# A nanobody against the strands and helix of an SHS2 domain

The surface this nanobody covers is a group of β-strands and a neighbouring helix on an SHS2 domain-containing protein from Chloroflexota. It mixes small nonpolar side chains with charged ones.

Target sequence: MSKRSTLTSIDVGTTKICTTTADVSDGGDVRVTGVGVTPSRGLHKGLVVNINEAKEAIRESVRKAEQASDFKVESAYVGVTGSPKPTEISLVSW

Starting nanobody: DVQLVESGGGLVQPGGSLRLSCAASESTISDYDMAWYRQGPGEQRELVAVILTDGTIIYADSVKGRFTISRDNAKNMVYLLMSNLRPEDTAVYYCNRLSGRPWGQGTQVTVSS

The two are predicted to dock like this:
Amino acid sequence: MSKRSTLTSIDVGTTKICTTTADVSDGGDVRVTGVGVTPSRGLHKGLVVNINEAKEAIRESVRKAEQASDFKVESAYVGVTGSPKPTEISLVSW
Amino acid sequence: DVQLVESGGGLVQPGGSLRLSCAASESTISDYDMAWYRQGPGEQRELVAVILTDGTIIYADSVKGRFTISRDNAKNMVYLLMSNLRPEDTAVYYCNRLSGRPWGQGTQVTVSS
Repeated sequence: MSKRSTLTSIDVGTTKICTTTADVSDGGDVRVTGVGVTPSRGLHKGLVVNINEAKEAIRESVRKAEQASDFKVESAYVGVTGSPKPTEISLVSW
Repeated sequence: DVQLVESGGGLVQPGGSLRLSCAASESTISDYDMAWYRQGPGEQRELVAVILTDGTIIYADSVKGRFTISRDNAKNMVYLLMSNLRPEDTAVYYCNRLSGRPWGQGTQVTVSS
């Protein structure tokens, strides 16, 4: 049984949303296993102006990363341009 | 259906260089975000490099400064120029759309003294 942890990050930028899945070993080595990129929607100059469009763009980015990695993403750390701190969110209900 | 054929792999000494090629047979690759992945012995497939339709390029940290991805839309080709190769770069290299399936046969790169 592997001791690897799978980490998912979502980078919500002004033009693109990038979801990355990676395996992190006990030694701290990071291996990216999948990436999904979609155009940002629902944002203007770093501000959320349409939450439903933003959520849909994020979901699409996540789905693409899942396809590349063969891994179902249930939670992720989300960073948003202009925010100093990523926030962990659960994707199970999406 | 897009068929992508990888080529250009081979045996090379540490510090050497290779250029991998990816040919698309029926689709215009300029319409897609394209990527190189690799899978080493006993390892999961990992992302190496990405070139988006708008020209944005992203590299895995392990290859930054050593590998260069490029695209030639007139020839419908994607390339991966690998420089300063190390034994840990030994893998089967795959070209695909960033999120696309299925995977091709890949091209073997072996870096060994």

Numbering runs sequentially along each chain, without an antibody scheme. Mutations always belong to the binder, and target residues are labelled as such. All structures and binding effects here are computed estimates that only experiments could confirm.

## The binder's CDR loops

The starting design has no reliable placement on the target, so its residues have no contacts we can assign. The first variant combines D54R and T56E in CDR2 with S99I in CDR3. With these installed, the nanobody is predicted to be an inferior binder. Its position remains uncertain, leaving no structural explanation.

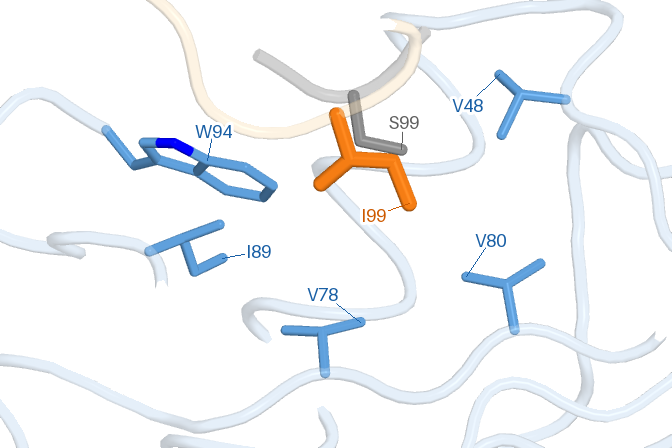
S99I near target V48, V78, V80, I89 and W94, with the old binder overlaid on the new pose, the old side chain gray, the new one orange and target residues blue. The close-ups each come from a single predicted structure, whose polar contacts are dashed; a bond that most other predictions lack is treated as absent in the text.

D33S replaces an acid in CDR1 with a small hydroxyl group. If it goes ahead, the starting design is expected to remain the better binder. The variant also lacks a dependable pose, so we cannot say why.

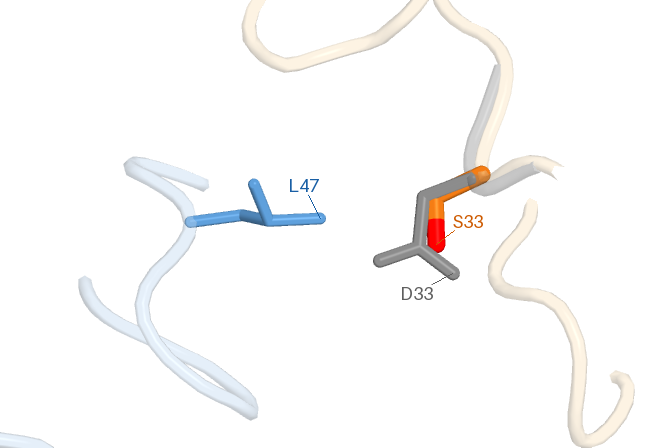
D33S near target L47, with the old binder overlaid on the new pose.

L52W enlarges a CDR2 side chain, while S99N and R101S place neutral polar groups in CDR3. This variant shows poorer predicted binding. Again, the model settles on no convincing interface.

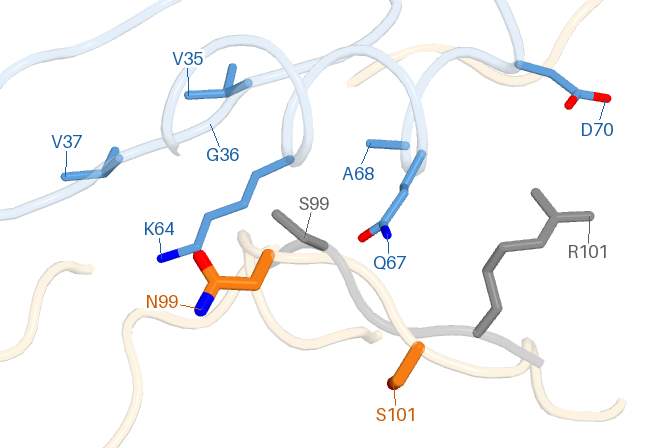
S99N and R101S with target V35, V37, K64, Q67 and D70.

L52V, S99G and R101W shrink the first two of those positions and make the third aromatic. Bearing these substitutions, the binder is predicted to bind with about unchanged strength. Its placement is still unresolved, and the starting design stays.

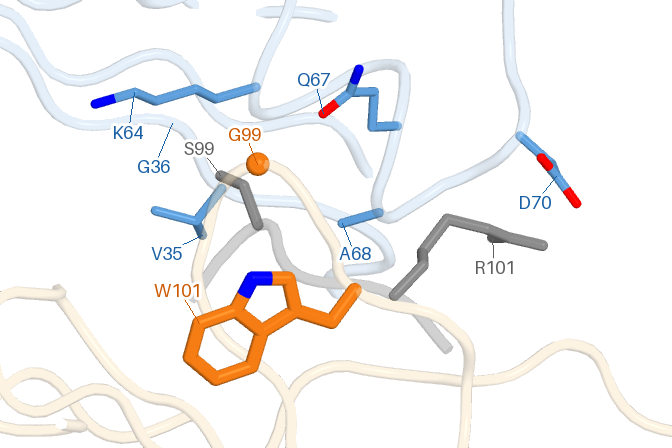
S99G and R101W with target V35, K64, Q67 and D70.

## CDR3 and the target helix

L98D exchanges a CDR3 leucine, which has no assignable partner, for a short acid. If the binder takes it on, its predicted engagement with the target is greatly enhanced. A well-defined pose appears, with D98 resting against target K64 on the helix and forming a salt bridge to it. This charge pair probably helps fix the nanobody in one orientation. The mutation is carried forward, making this the best design so far.

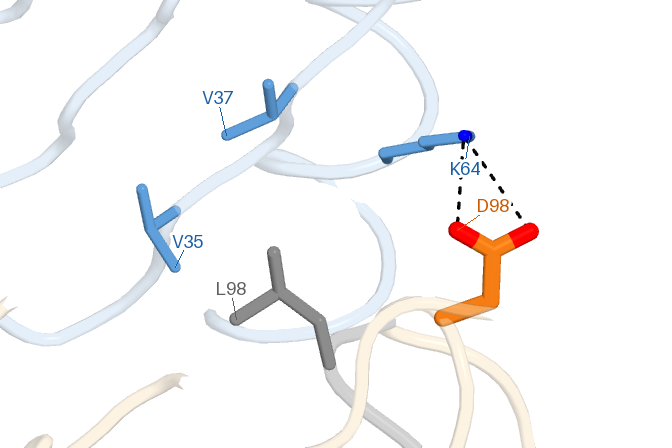
L98D with target V35, V37 and K64.

I58D puts an acid in CDR2, where the isoleucine has no persistent target contact. With it installed, the nanobody is expected to be a roughly equivalent binder. D58 finds no partner either, although binder Q44 gains a hydrogen bond to the backbone of target S69. An acid with nothing to pair with apparently offers little, and I58 stays.

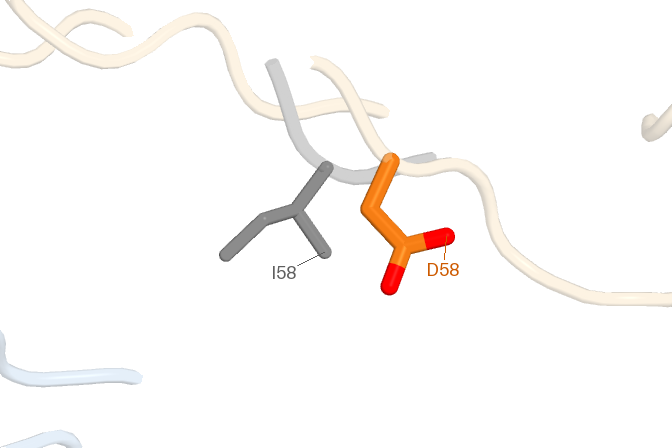
I58D, with no target residue near enough to draw.

D33L, S99Y and G100Y all add bulk. Binder D33 only grazes target V37, and G100 grazes target Q67, while S99 lies against target K64 and hydrogen-bonds to the backbone of target V35. If these mutations go ahead, the best design so far is predicted to remain much the better binder. The variant loses its defined pose. Adjacent tyrosines may crowd the helix, but their effect cannot be separated from that of D33L.

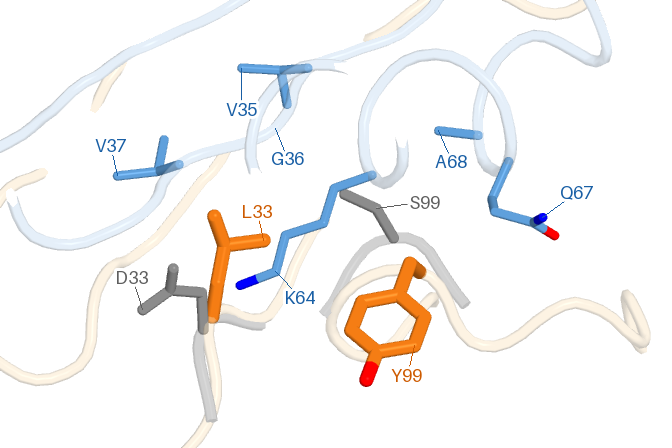
S99Y and D33L with target V35, V37, K64, Q67 and A68.

D98Q replaces the acid paired with target K64 by a longer, neutral amide. This variant shows far poorer predicted binding. Q98 gives up the lysine and hydrogen-bonds to the backbone of target V35, while binder S99 loses its own bond to that backbone. Because this is a single mutation, it is good evidence that aspartate matters here, probably for its charge and short reach.

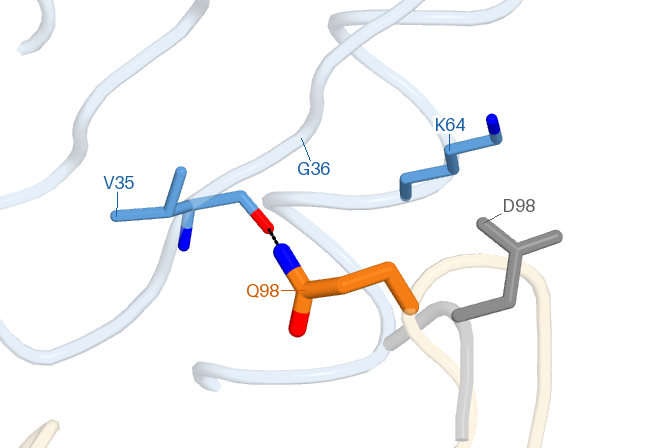
D98Q with target V35, G36 and K64.

## The target's charged side chains

D33L returns, now with D54S and D98E. The original aspartates respectively brush target V37, form a salt bridge with target K16 on a strand, and pair with target K64. Bearing these substitutions, the binder is predicted to bind much less strongly. No reliable pose survives, even though position 98 is still acidic. Glutamate may be too long, but losing the partner of target K16 or adding L33 could also be responsible.

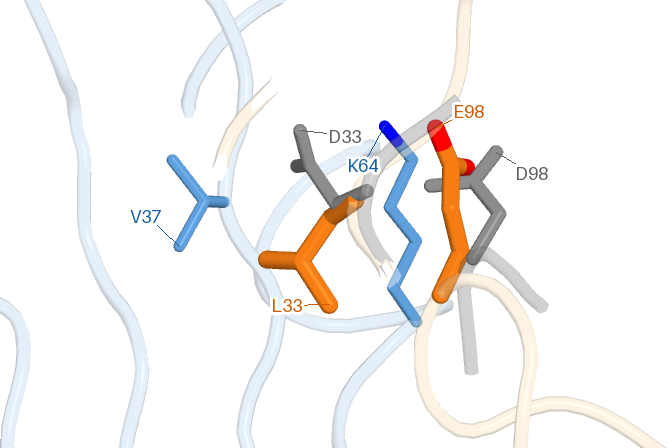
D98E and D33L with target V37 and K64.

D54Q and R101N neutralize the residues that form salt bridges with target K16 and D70, while G100R adds a charge at the glycine skimming target Q67. If the binder takes these on, its predicted engagement is severely impaired. Q54 keeps a hydrogen bond to target K16, N101 has no lasting contact, and R100 forms a salt bridge with target E60. The new pair apparently cannot make up for those lost.

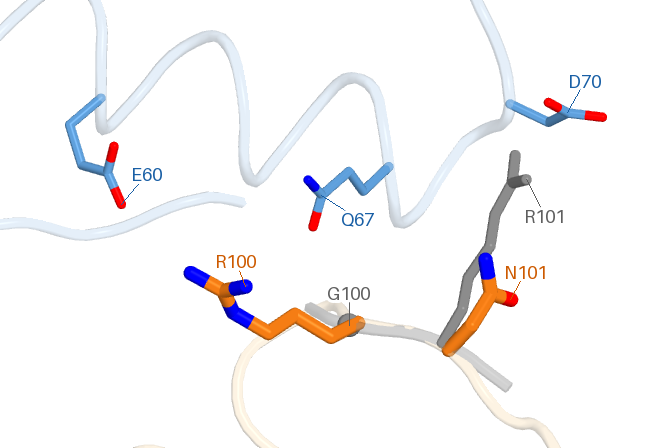
G100R and R101N with target E60, Q67 and D70.

D33Y, S99R and R101Q alter the light touch on target V37, the serine's contacts with target V35 and K64, and the salt bridge to target D70. With these installed, the nanobody is predicted to be about an equivalent binder. Y33 lies against target G36, V37 and K64 and hydrogen-bonds to the backbone of target V35 and V37. The backbone of binder G100 also bonds to target Q67. However, R99 merely brushes target E60, and Q101 has no steady partner. Gains and losses plausibly cancel, and the mutations are not kept.

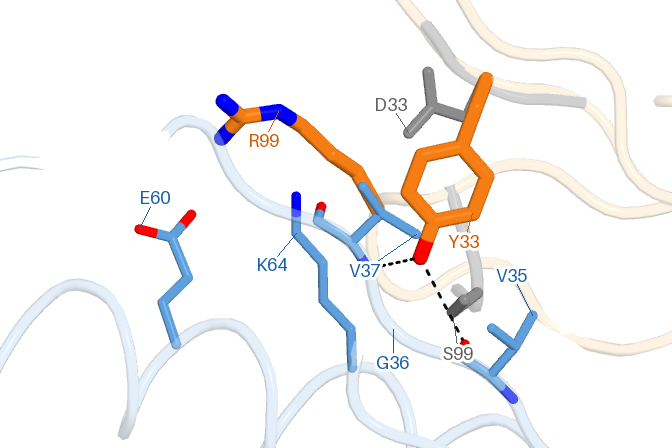
S99R and D33Y with target V35, G36, V37, E60 and K64, with the old binder overlaid on the new pose.

L52R introduces a positive charge where leucine nestles against target K16 and V37. If it goes ahead, the best design so far is expected to remain the better binder by a wide margin. R52 still touches both residues, but its charge sits close to the lysine's. Repulsion is the likely cause, a reminder that a side chain can fit in shape and still be a poor match in charge.

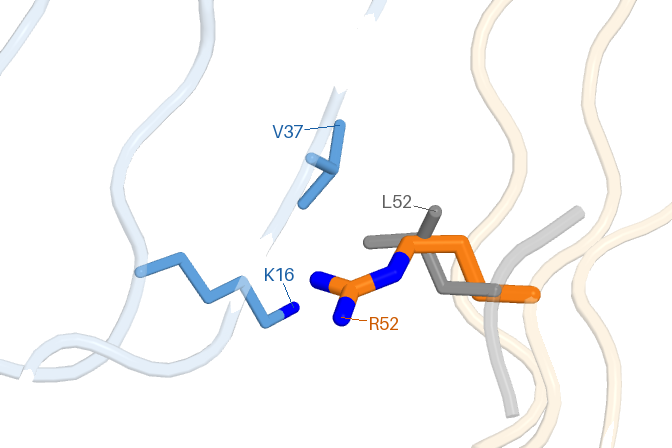
L52R with target K16 and V37.

D98I, S99L and R101L make CDR3 hydrophobic where it meets target K64, the backbone of target V35, and target D70. This variant shows far poorer predicted binding. The model can no longer place it with confidence. These side chains cannot form salt bridges or hydrogen bonds, which probably leaves the loop with little to orient it.

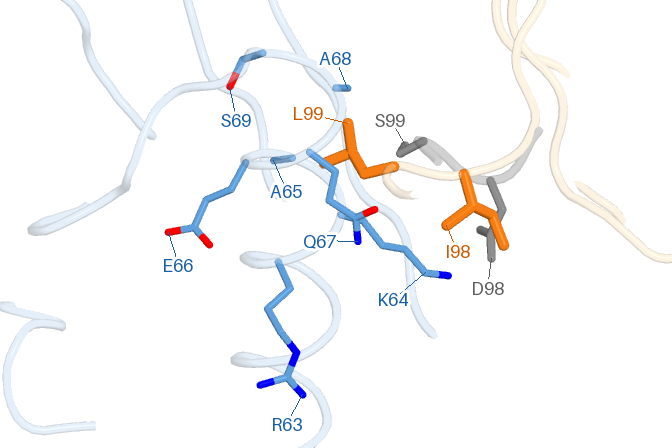
S99L and D98I with target helix residues R63 through S69, with the variant overlaid on the earlier design's pose.

## The strand face and the adjoining helix

L52M changes the residue against target K16 and V37, T56D changes one with no steady contact, and S99A removes the hydroxyl from the serine touching target V35 and K64. Bearing these substitutions, the binder is predicted to bind more strongly. M52 keeps the leucine's contacts, and D56 joins D54 in pairing with target K16. A99 loses the hydrogen bond but stays against target K64, while binder V50 now meets target V35. The added salt bridge is an appealing explanation, though no variant isolates it. All three mutations are carried forward.

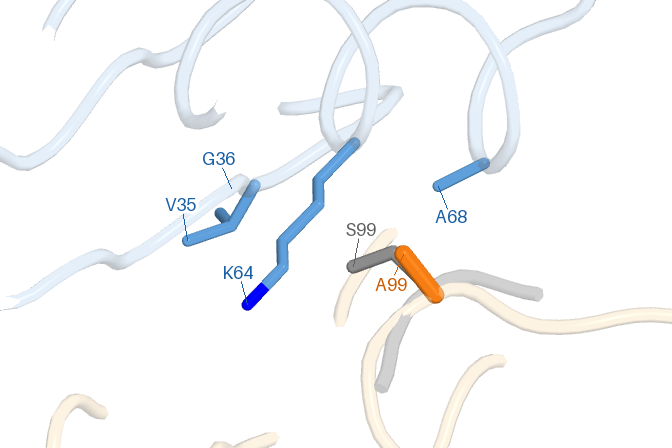
S99A with target V35, G36, K64 and A68.

S30G, D33T and I58M come next. Binder S30 has no regular partner, D33 grazes target V37, and I58 now just reaches target C18. If the binder takes these on, its engagement is predicted to be enhanced. T33 sits properly against target V37, and the backbone of binder A99 gains a hydrogen bond to target Q67. Neither G30 nor M58 holds a contact, and binder Q44 and V50 lose their packing on target T33 and V35, respectively. Threonine's methyl group may suit a valine better than a carboxylate does, but the credit belongs to the set, which becomes the best design so far.

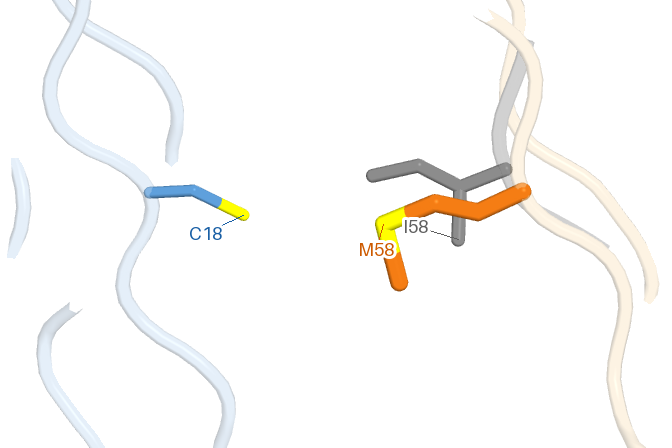
I58M with target C18.

D54G and D98L remove acids that lie against and pair with target K16 and K64, while G100H enlarges the glycine beside target Q67. With these installed, the nanobody is predicted to be a far inferior binder. Its pose becomes uncertain, as it was in the earlier designs with L98. Losing charge pairs on both strand and helix is the probable cause, though the histidine may contribute.

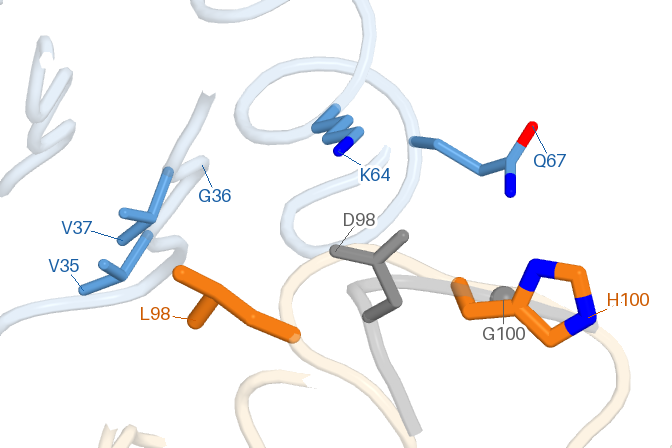
D98L and G100H with target V35, V37, K64 and Q67, with the variant overlaid on the earlier design's pose.

M52L restores leucine against target K16 and V37, alongside A99D and R101Y. Binder A99 touches target K64 and Q67, while R101 lies along target Q67, bonds to its backbone and pairs with target D70. If these mutations go ahead, the best design so far is expected to remain the better binder. L52 keeps the methionine's contacts, but D99 only brushes target Q67, and Y101 has no steady partner. Binder G100 gains a backbone hydrogen bond to target Q67, while binder T33 loses its packing on target V37. A looser hold on the helix seems the likeliest reason.

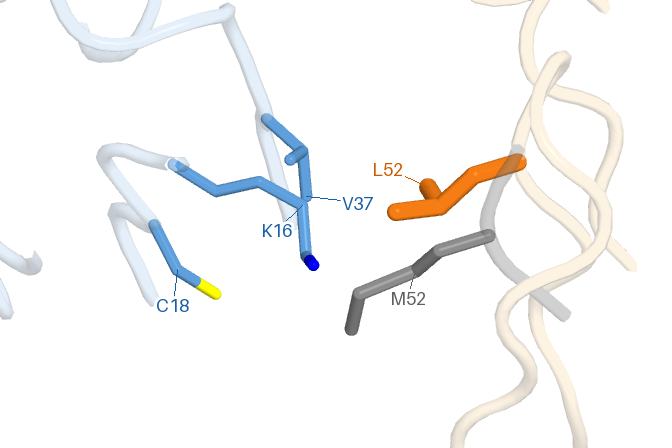
M52L with target K16, C18 and V37.

D54L, G100A and R101Y change a partner of target K16, the glycine grazing target Q67, and the arginine engaging target Q67 and D70. This variant shows poorer predicted binding. L54 makes no lasting contact, and A100 still only grazes target Q67. Here Y101 preserves the arginine's contacts with target Q67 and hydrogen-bonds to target D70. The decline probably reflects the salt bridges lost at positions 54 and 101.

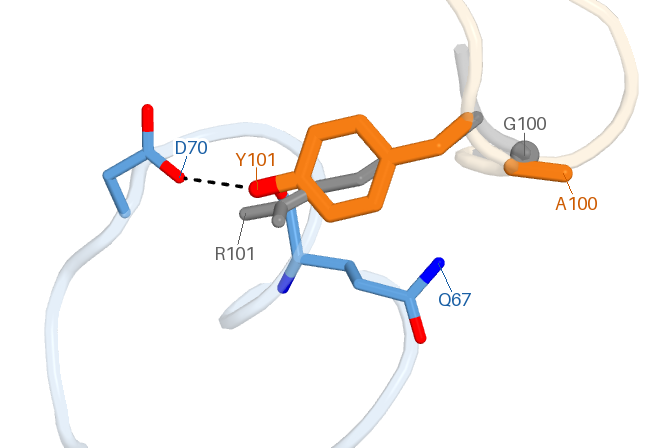
R101Y and G100A with target Q67 and D70.

## The interface as a whole

The best design overall carries S30G, D33T, L52M, T56D, I58M, L98D and S99A. It has a confidently modelled interface and far better predicted binding than the starting nanobody.

Final nanobody: DVQLVESGGGLVQPGGSLRLSCAASESTIGDYTMAWYRQGPGEQRELVAVIMTDGDIMYADSVKGRFTISRDNAKNMVYLLMSNLRPEDTAVYYCNRDAGRPWGQGTQVTVSS

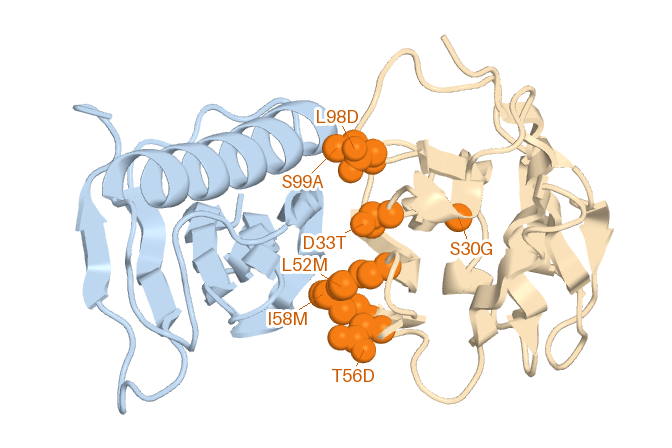
The whole final complex, with the target pale blue, the binder pale orange and side chains that differ from the start as orange spheres.

The unchanged framework supplies much of the interface. Binder E43 and E46 form salt bridges with target R31, and R45 pairs with target D70. Binder L47 makes a backbone-to-backbone hydrogen bond with target V32 and rests on target V32 and V35. Binder Y37 covers target G34 and bonds to the backbone of target V35, while W103 lies on target A68.

In the loops, the predictions favor acids facing the target's lysines. The clearest case is aspartate at 98 for target K64, with aspartates at 54 and 56 around target K16. They favor an uncharged, nonpolar residue such as methionine or leucine at 52, against target K16 and V37. With less certainty, since these positions were mostly changed in groups, they favor threonine at 33 against target V37, a small residue at 99, glycine at 100, and arginine at 101 for target Q67 and D70. Positions 30 and 58 make no steady contact in the final design.

The predictions argue against a positive charge at 52, removing the acid at 54 or 98, and filling CDR3 with bulky hydrophobic side chains in place of its polar contacts.